# Changes to a minibinder for a MarR family regulator

The target was a DNA-binding MarR family transcriptional regulator from Actinomycetes.

Target sequence: MESDRIEVLIGGGFNLAHRYARAATNRALRELGLDLRHLGVLGQLAQLGPVPQQALVDRLQLDKSSMVYVIDELERQGLAERRRSEEDRRRYAVHLTELGRTRLGEATTVSAEAMADLLTPFTAAEREQLHELLTRFVAHAATPVRTAGARPGDD

Starting binder sequence: SLTFKDIVQGHIDQLSEILEELEKIQKKVPNSSRVKFLINKLKERIDQLKELRDKLNSGNEDAVYEVFEILFSDEMDKLEDKVDSVIFKYSQ

The predicted pose of the binder on its target:
């Protein structure tokens, strides 16, 4: 049957798994006064350093009003700050604070624990395999044009 | 083994859990038109998925395409973002 093709099942499975992971992780993060939107912003700031708010909008797929709200919440908690950009004084860059870096570590731990609970049915080897498969999937999907059969370092 | 019918039921179950959470919030803020709007939108999506589940159970394989249209729609993405924001707001 068309509905039972493995490609269809994988696509539907990704969508459902994402929703369960999102719900569990958000529930856990709320204990810290955060959710995945905040974690995403904190993570990007830690990775990229200070960036304009628009760069966060582009990378995290939040609408502009939601991003304003999330950054306002992070500022209220002392986790991030808007500072006037050195490159363009009419623009602000969002900076991660020292407390924000500490809270990101705590949020990462809580998120990992929520995922570990969901991953209970999997062995350590299966978790490694899943991570490897998802890594290959994302690498391919993120490449707009790809030559057939060319996967680096893979047989 | 996971079937597409199981995937659809899983979505119904997951959205129903979110609906219960919003209904608890509505009791705390009964005058919020935004919370009421999101509850109604979730109920609509759950009902649509239940109808499609019933079509799949009766052998109507075209329902697969309708399920994907709902689940991967911009409307569904926006609804979930708004719901998450409301749940966060009233969990603080």
């Amino acid at each position: 049957m068309e509905s039972d093709r493995i490609e269809v099942l994988i696509g539907g499975g990704f969508n459902l798994a994402h929703r369960y992971a999102r719900a569990a992780t958000n529930r856990a993060l709320r204990e810290l006064g955060l959710d995945l939107r905040h974690l995403g912003v904190l993570g990007q700031l830690a990775q990229l350093g200070p960036v304009p708010q628009q760069a966060l909008v582009d990378r995290l797929q939040l609408d502009k009003s939601s991003m304003v709200y999330v950054i306002d919440e992070l500022e209220r908690q002392g986790l991030a700050e808007r500072r006037r950009s050195e490159e363009d004084r009419r623009r602000y860059a969002v900076h991660l604070t020292e407390l924000g870096r500490t809270r990101l570590g705590e949020a990462t731990t809580v998120s990992a624990e929520a995922m570990a609970d969901l991953l209970t049915p999997f062995t350590a080897a299966e978790r490694e395999q899943l991570h490897e498969l998802l890594t290959r999937f994302v690498a391919h999907a993120a490449t707009p044009v790809r030559t057939a059969g060319a996967r680096p370092g893979d047989d | 083994s996971l079937t597409f019918k199981d995937i659809v039921q899983g979505h119904i179950d997951q959205l129903s859990e979110i609906l219960e959470e919003l209904e608890k919030i509505q009791k705390k803020v009964p005058n919020s038109s935004r919370v009421k709007f999101l509850i109604n939108k979730l109920k609509e999506r759950i009902d649509q998925l239940k109808e499609l589940r019933d079509k799949l159970n009766s052998g109507n394989e075209d329902a697969v395409y309708e399920v994907f249209e709902i689940l991967f729609s911009d409307e569904m993405d926006k609804l979930e973002d708004k719901v998450d924001s409301v749940i966060f707001k009233y969990s603080q």

All structures and binding outcomes here were computed, not measured.

## 1. E61A+F88W

With E61A+F88W, predicted binding weakened sharply against the starting design. In binder helix 3, Glu61 had touched target Met1 and hydrogen-bonded to Ser3, while alanine made no lasting contact. In helix 4, Trp88 kept much of phenylalanine's packing and bonded to the backbone of target Gly33. The lost Ser3 bonds were a plausible cause, though neither change was tested alone.

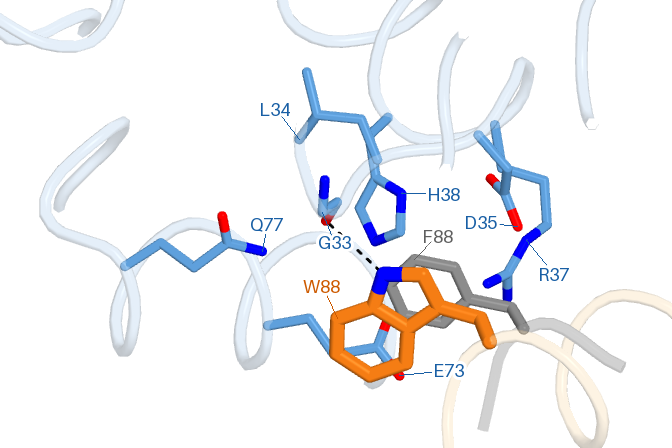
F88W beside target Gly33, Leu34, His38 and Glu73, with the old side chain gray, the new one orange and target residues blue. These views use one predicted model apiece and draw its polar contacts as dashes; some don't hold up in repeat predictions, and the text doesn't count them.

## 2. E61L+Q92L

With E61L+Q92L, the binder's predicted affinity for the target fell steeply. Leucine could not reproduce Glu61's side-chain hydrogen bonding at target Ser3, and the binder's terminal Gln92 had rested against target Gly33. The variant could not be placed reliably, so its new contacts were unknown.

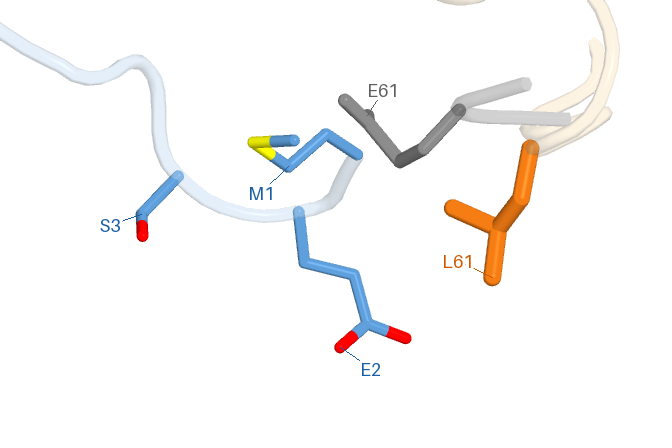
E61L with target Met1, Glu2 and Ser3.

## 3. T3I+E21W+S91D

The computed effect of T3I+E21W+S91D on binding was strongly unfavorable. Binder Thr3 and Ser91 had only grazed the target, whereas Glu21 in helix 1 had formed a salt bridge with target Arg30. Tryptophan removed that charge, but without a dependable model of the complex the cause stayed uncertain.

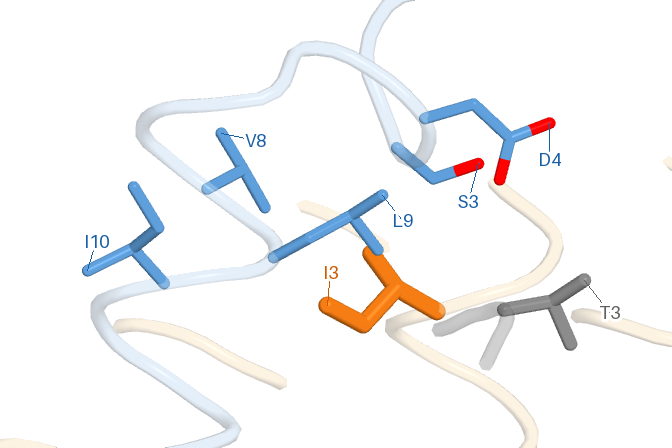
T3I, overlaid on the earlier design's pose, near target Asp4, Val8 and Leu9.

## 4. F68M+F88A

With F68M+F88A, modelled binding weakened. Binder Phe68 had covered target Val8, Gly11 and Gly12, of which methionine reached only Gly12. Ala88 gave up the ring's packing against target Gly33, Leu34, Asp35 and His38. Both patches probably suited a broad aromatic face.

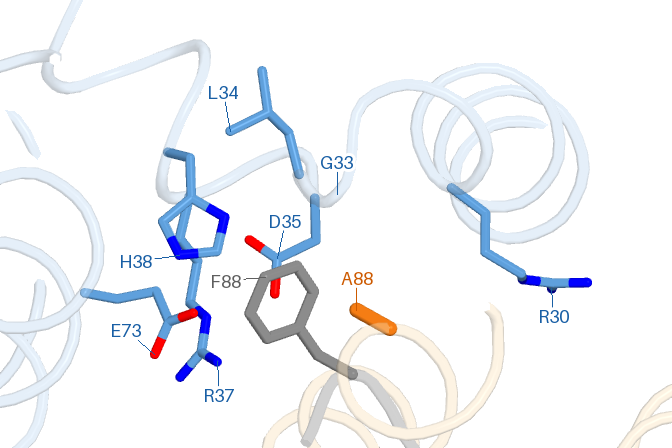
F88A with target Gly33, Leu34, Asp35 and His38.

## 5. V64L+Y65E

With V64L+Y65E, predicted affinity fell. Binder Val64 had sat against target Ser3, which leucine only brushed, and Glu65 lost tyrosine's faint contact with target Glu2. Nearby, binder Glu61 lost its hydrogen bonds to Ser3, suggesting a poorer fit at this end of helix 3.

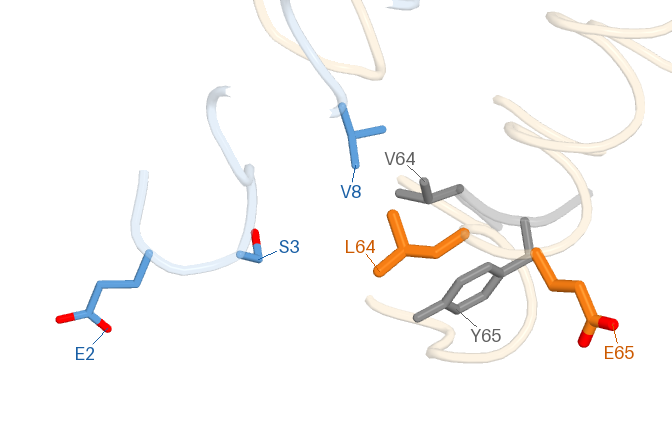
V64L+Y65E near target Glu2, Ser3 and Val8.

## 6. E61D+F68Y

The predicted effect of E61D+F68Y on binding was favorable, and this variant became the best design so far. Tyr68 kept the ring's packing and added hydrogen bonds to the backbone of target Val8 and Gly12. Glycines leave a helix backbone exposed, which may suit a flat ring carrying a hydroxyl. The shorter Asp61 retained the bonds to target Ser3 and added one to the Glu2 backbone. Either change could have supplied the gain.

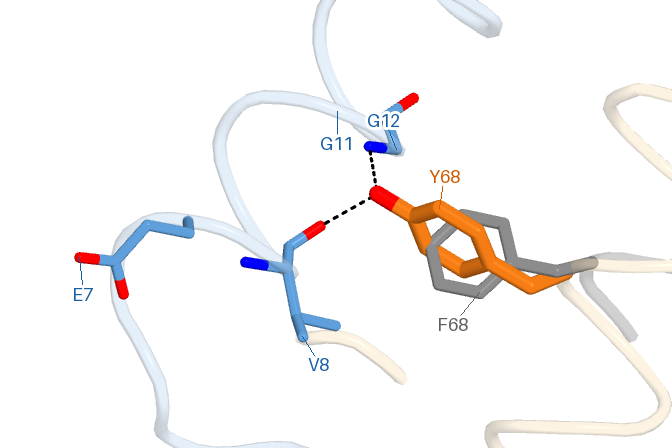
F68Y with target Val8, Gly11 and Gly12.

## 7. F4L+F88W+K89I

With F4L+F88W+K89I, computed binding was much weaker than in the best design so far. Leu4 traded target Ser3 for Asp4, Trp88 bonded to the backbone of target Gly33 and Leu34, and Ile89 scarcely reached target Tyr69. Binder Asp61, however, lost its bonds to the backbone of target Glu2 and Ser3, which may have outweighed the additions.

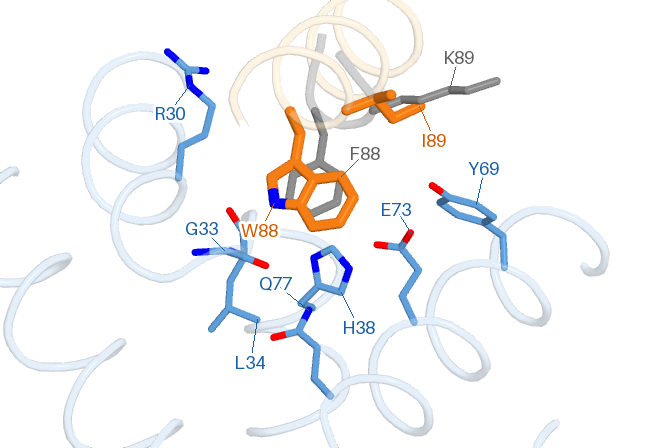
F88W+K89I near target Gly33, Leu34, His38 and Tyr69.

## 8. S85T+I87L

With S85T+I87L, predicted affinity stayed about where it was, and the pair was not kept. Thr85 preserved serine's hydrogen bond to target Arg37 and added contact with Tyr69. Leu87 lay against target Arg30, as isoleucine had. These conservative helix 4 changes left the chemistry largely intact.

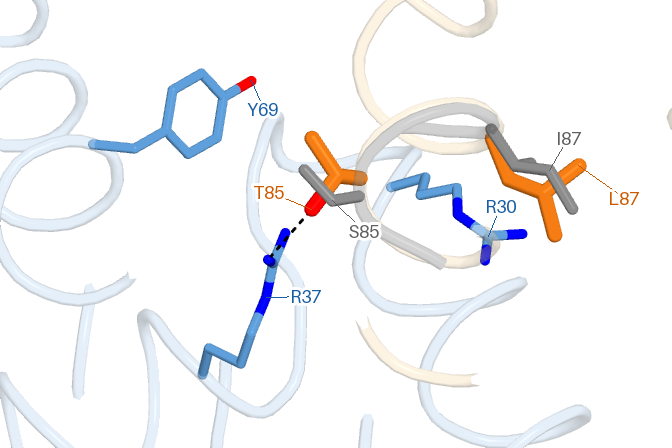
S85T+I87L with target Arg30, Arg37 and Tyr69.

## 9. D84N+I87K+F88D

The modelled effect of D84N+I87K+F88D on binding was very unfavorable. The changes removed the charge that had paired with target Arg22, put a positive residue where Ile87 had met target Arg30, and replaced the Phe88 ring with a small acid. Any of these could have hurt, and no reliable binding arrangement emerged.

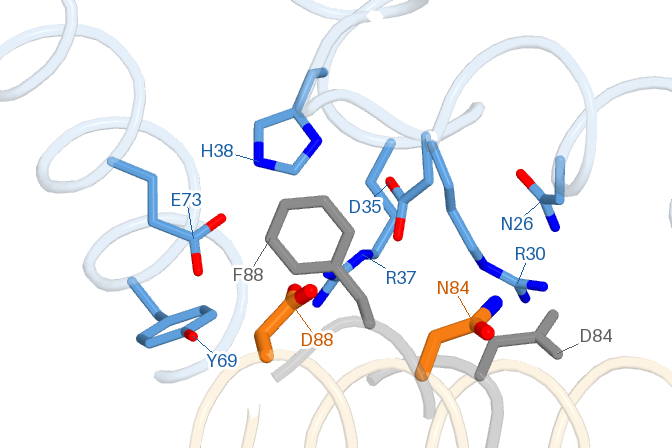
D84N+F88D, overlaid on the earlier design's pose, near target Asn26, Arg30, Asp35 and His38.

## 10. F4Y+I87W

With F4Y+I87W, predicted binding weakened greatly. Tyr4 kept target Val8 and Leu9 but lost Ser3, while the bulkier Trp87 still met only target Arg30. Binder His11 also lost its packing against target Asn15 and Leu16, so helix 1 may have been seated less well.

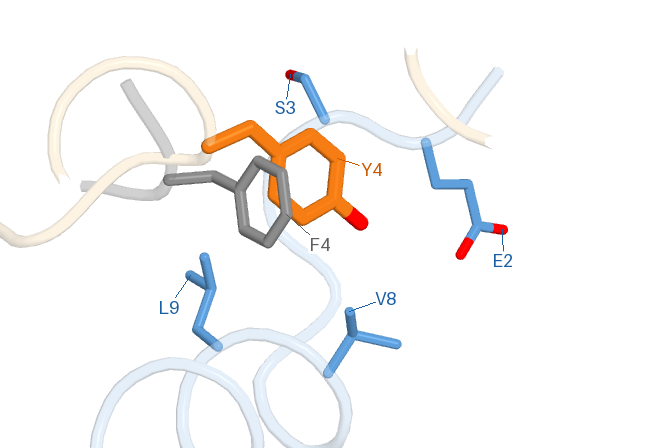
F4Y with target Ser3, Val8 and Leu9.

## 11. V64I+F72E+E80Q

With V64I+F72E+E80Q, the binder's computed affinity dropped. Ile64 lost valine's contact with target Ser3, and Glu72 lost the ring's contact with target Asn15. Gln80 made a neutral hydrogen bond to target Arg19 in place of a salt bridge. Lost packing and lost charge pairing could both have contributed.

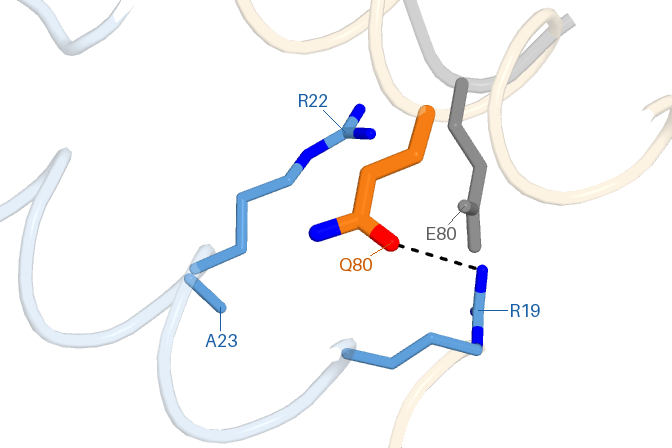
E80Q with target Arg19, Arg22 and Ala23.

## 12. D61K+L71E

The predicted effect of D61K+L71E on binding was heavily unfavorable. Lys61 lost aspartate's bonds to target Glu2 and Ser3, as expected of a side chain that cannot accept hydrogen bonds. Glu71 gained a salt bridge with target Arg19 and a side-chain bond to Asn15, but binder His11 lost its hold on Asn15 and Leu16.

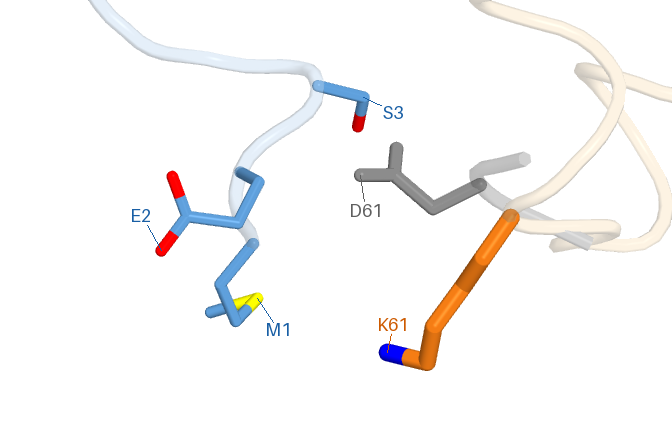
D61K with target Met1, Glu2 and Ser3.

## 13. V64E+Y68W

With V64E+Y68W, modelled binding weakened. Glu64 added hydrogen bonds to target Ser3, where valine had only packed. Trp68 merely skimmed target Val8, Gly11 and Gly12 and lost both of tyrosine's bonds to their backbone, suggesting that the larger ring fitted this surface poorly.

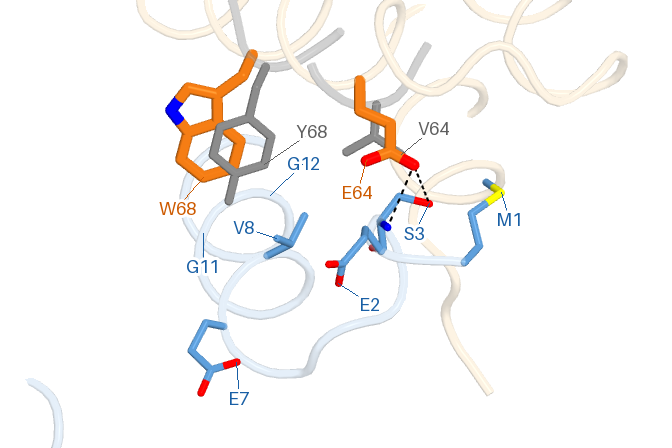
V64E+Y68W near target Ser3, Val8, Gly11 and Gly12.

## 14. L2M+H11L+I87L

With L2M+H11L+I87L, predicted affinity rose, and all three changes were carried forward. Binder His11 had bonded to target Asn15 and touched Leu16 and Arg19, whereas Leu11 packed against Leu16 alone. Met2 hardly met the target, and Leu87 stayed on target Arg30, which gained contacts with binder Glu21 and Ser91. Since I87L had made little difference alongside S85T, a better hydrophobic match at position 11 was a plausible but unproven explanation.

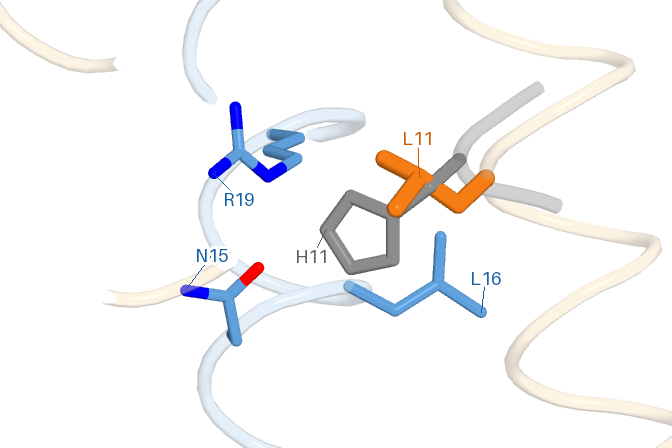
H11L with target Asn15, Leu16 and Arg19.

## 15. Y68L+F88T

The computed effect of Y68L+F88T on binding was unfavorable. Leu68 kept none of tyrosine's contacts around target Val8 and Gly12. Thr88 hydrogen-bonded to target Arg30 and Asp35 but surrendered most of phenylalanine's packing. The new polar contacts apparently could not replace two rings.

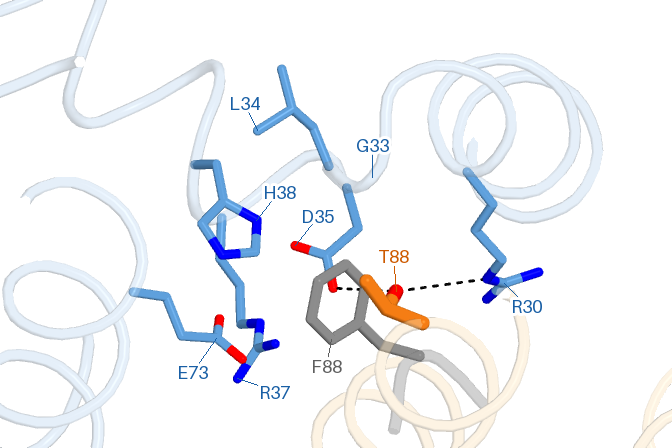
F88T with target Arg30, Leu34, Asp35 and His38.

## 16. I7A+E80Y

With I7A+E80Y, predicted binding weakened severely. Binder Ile7 had fitted against target Leu9 and Gly12, and alanine reached neither. Tyr80 lay against target Arg19 but lacked glutamate's salt bridges to Arg19 and Arg22. Either loss could have accounted for the decline.

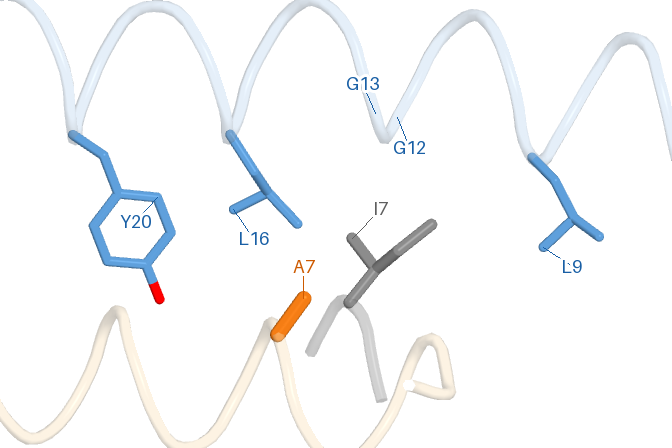
I7A with target Leu9, Gly12 and Leu16.

## 17. Q14H+L71M

With Q14H+L71M, the binder's modelled affinity rose, and both changes were kept. His14 touched target Arg19 and Tyr20, as glutamine had. Met71 retained leucine's contacts with target Asn15 and Arg19 and also reached Gly12, perhaps through its longer, flexible chain. Binder Asp77 gained a salt bridge with target Arg19, and Asp84 a hydrogen bond to target Asn26. The contributions of the two changes were not separated.

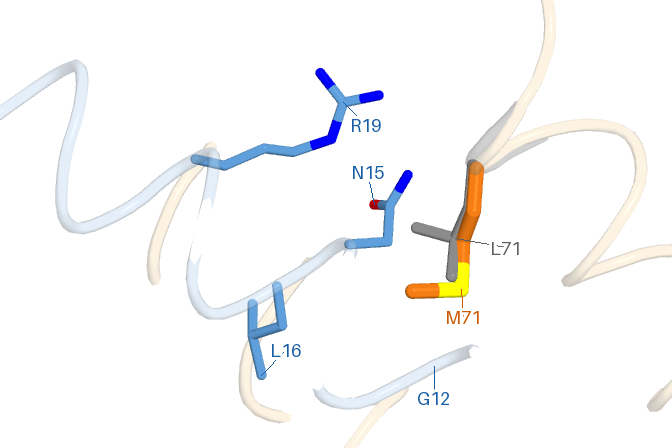
L71M with target Gly12, Asn15 and Arg19.

## The resulting design

The best design overall carried L2M+H11L+Q14H+E61D+F68Y+L71M+I87L and was predicted to bind far better than the start, with a confidently modelled interface.

Final binder sequence: SMTFKDIVQGLIDHLSEILEELEKIQKKVPNSSRVKFLINKLKERIDQLKELRDKLNSGNDDAVYEVYEIMFSDEMDKLEDKVDSVLFKYSQ

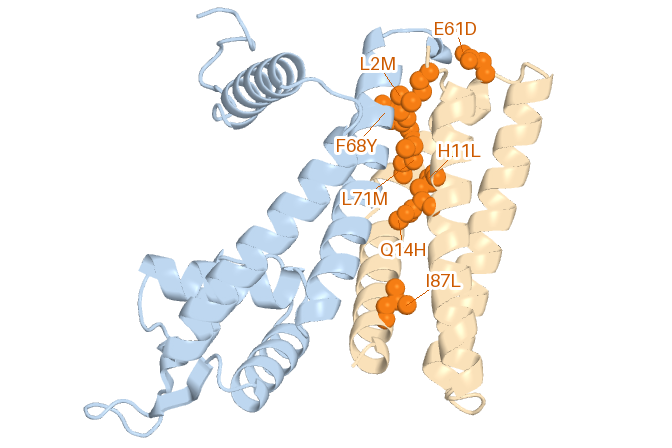
The final complex, with the target pale blue, the binder pale orange and side chains that differ from the start as orange spheres.

## What the predictions favored

Because every variant combined changes, preferences at single positions remained inferences. Along target residues 8 to 16, the predictions favored close, mostly hydrophobic packing from binder Phe4, Ile7, Leu11, Met71 and Phe72, with Tyr68 both covering the glycines and bonding to the backbone. At the target's N-terminus they favored an acid at binder position 61 beside Val64, although Asp61 showed only its Met1 contact in the final model.

Target Arg19, Arg22, Arg27 and Arg30 were matched by binder acids at positions 17, 21, 77, 80, 81 and 84. Binder His14 and Leu87 packed alongside, and Phe88 covered the target loop from Gly33 to Asp35.

The predictions went against variants that removed the acids at binder positions 21, 61, 80 or 84, shortened Ile7, replaced Phe4, Val64 or Phe88, or put an aliphatic chain or tryptophan at 68. Extra hydrogen bonds or salt bridges elsewhere did not rescue those variants.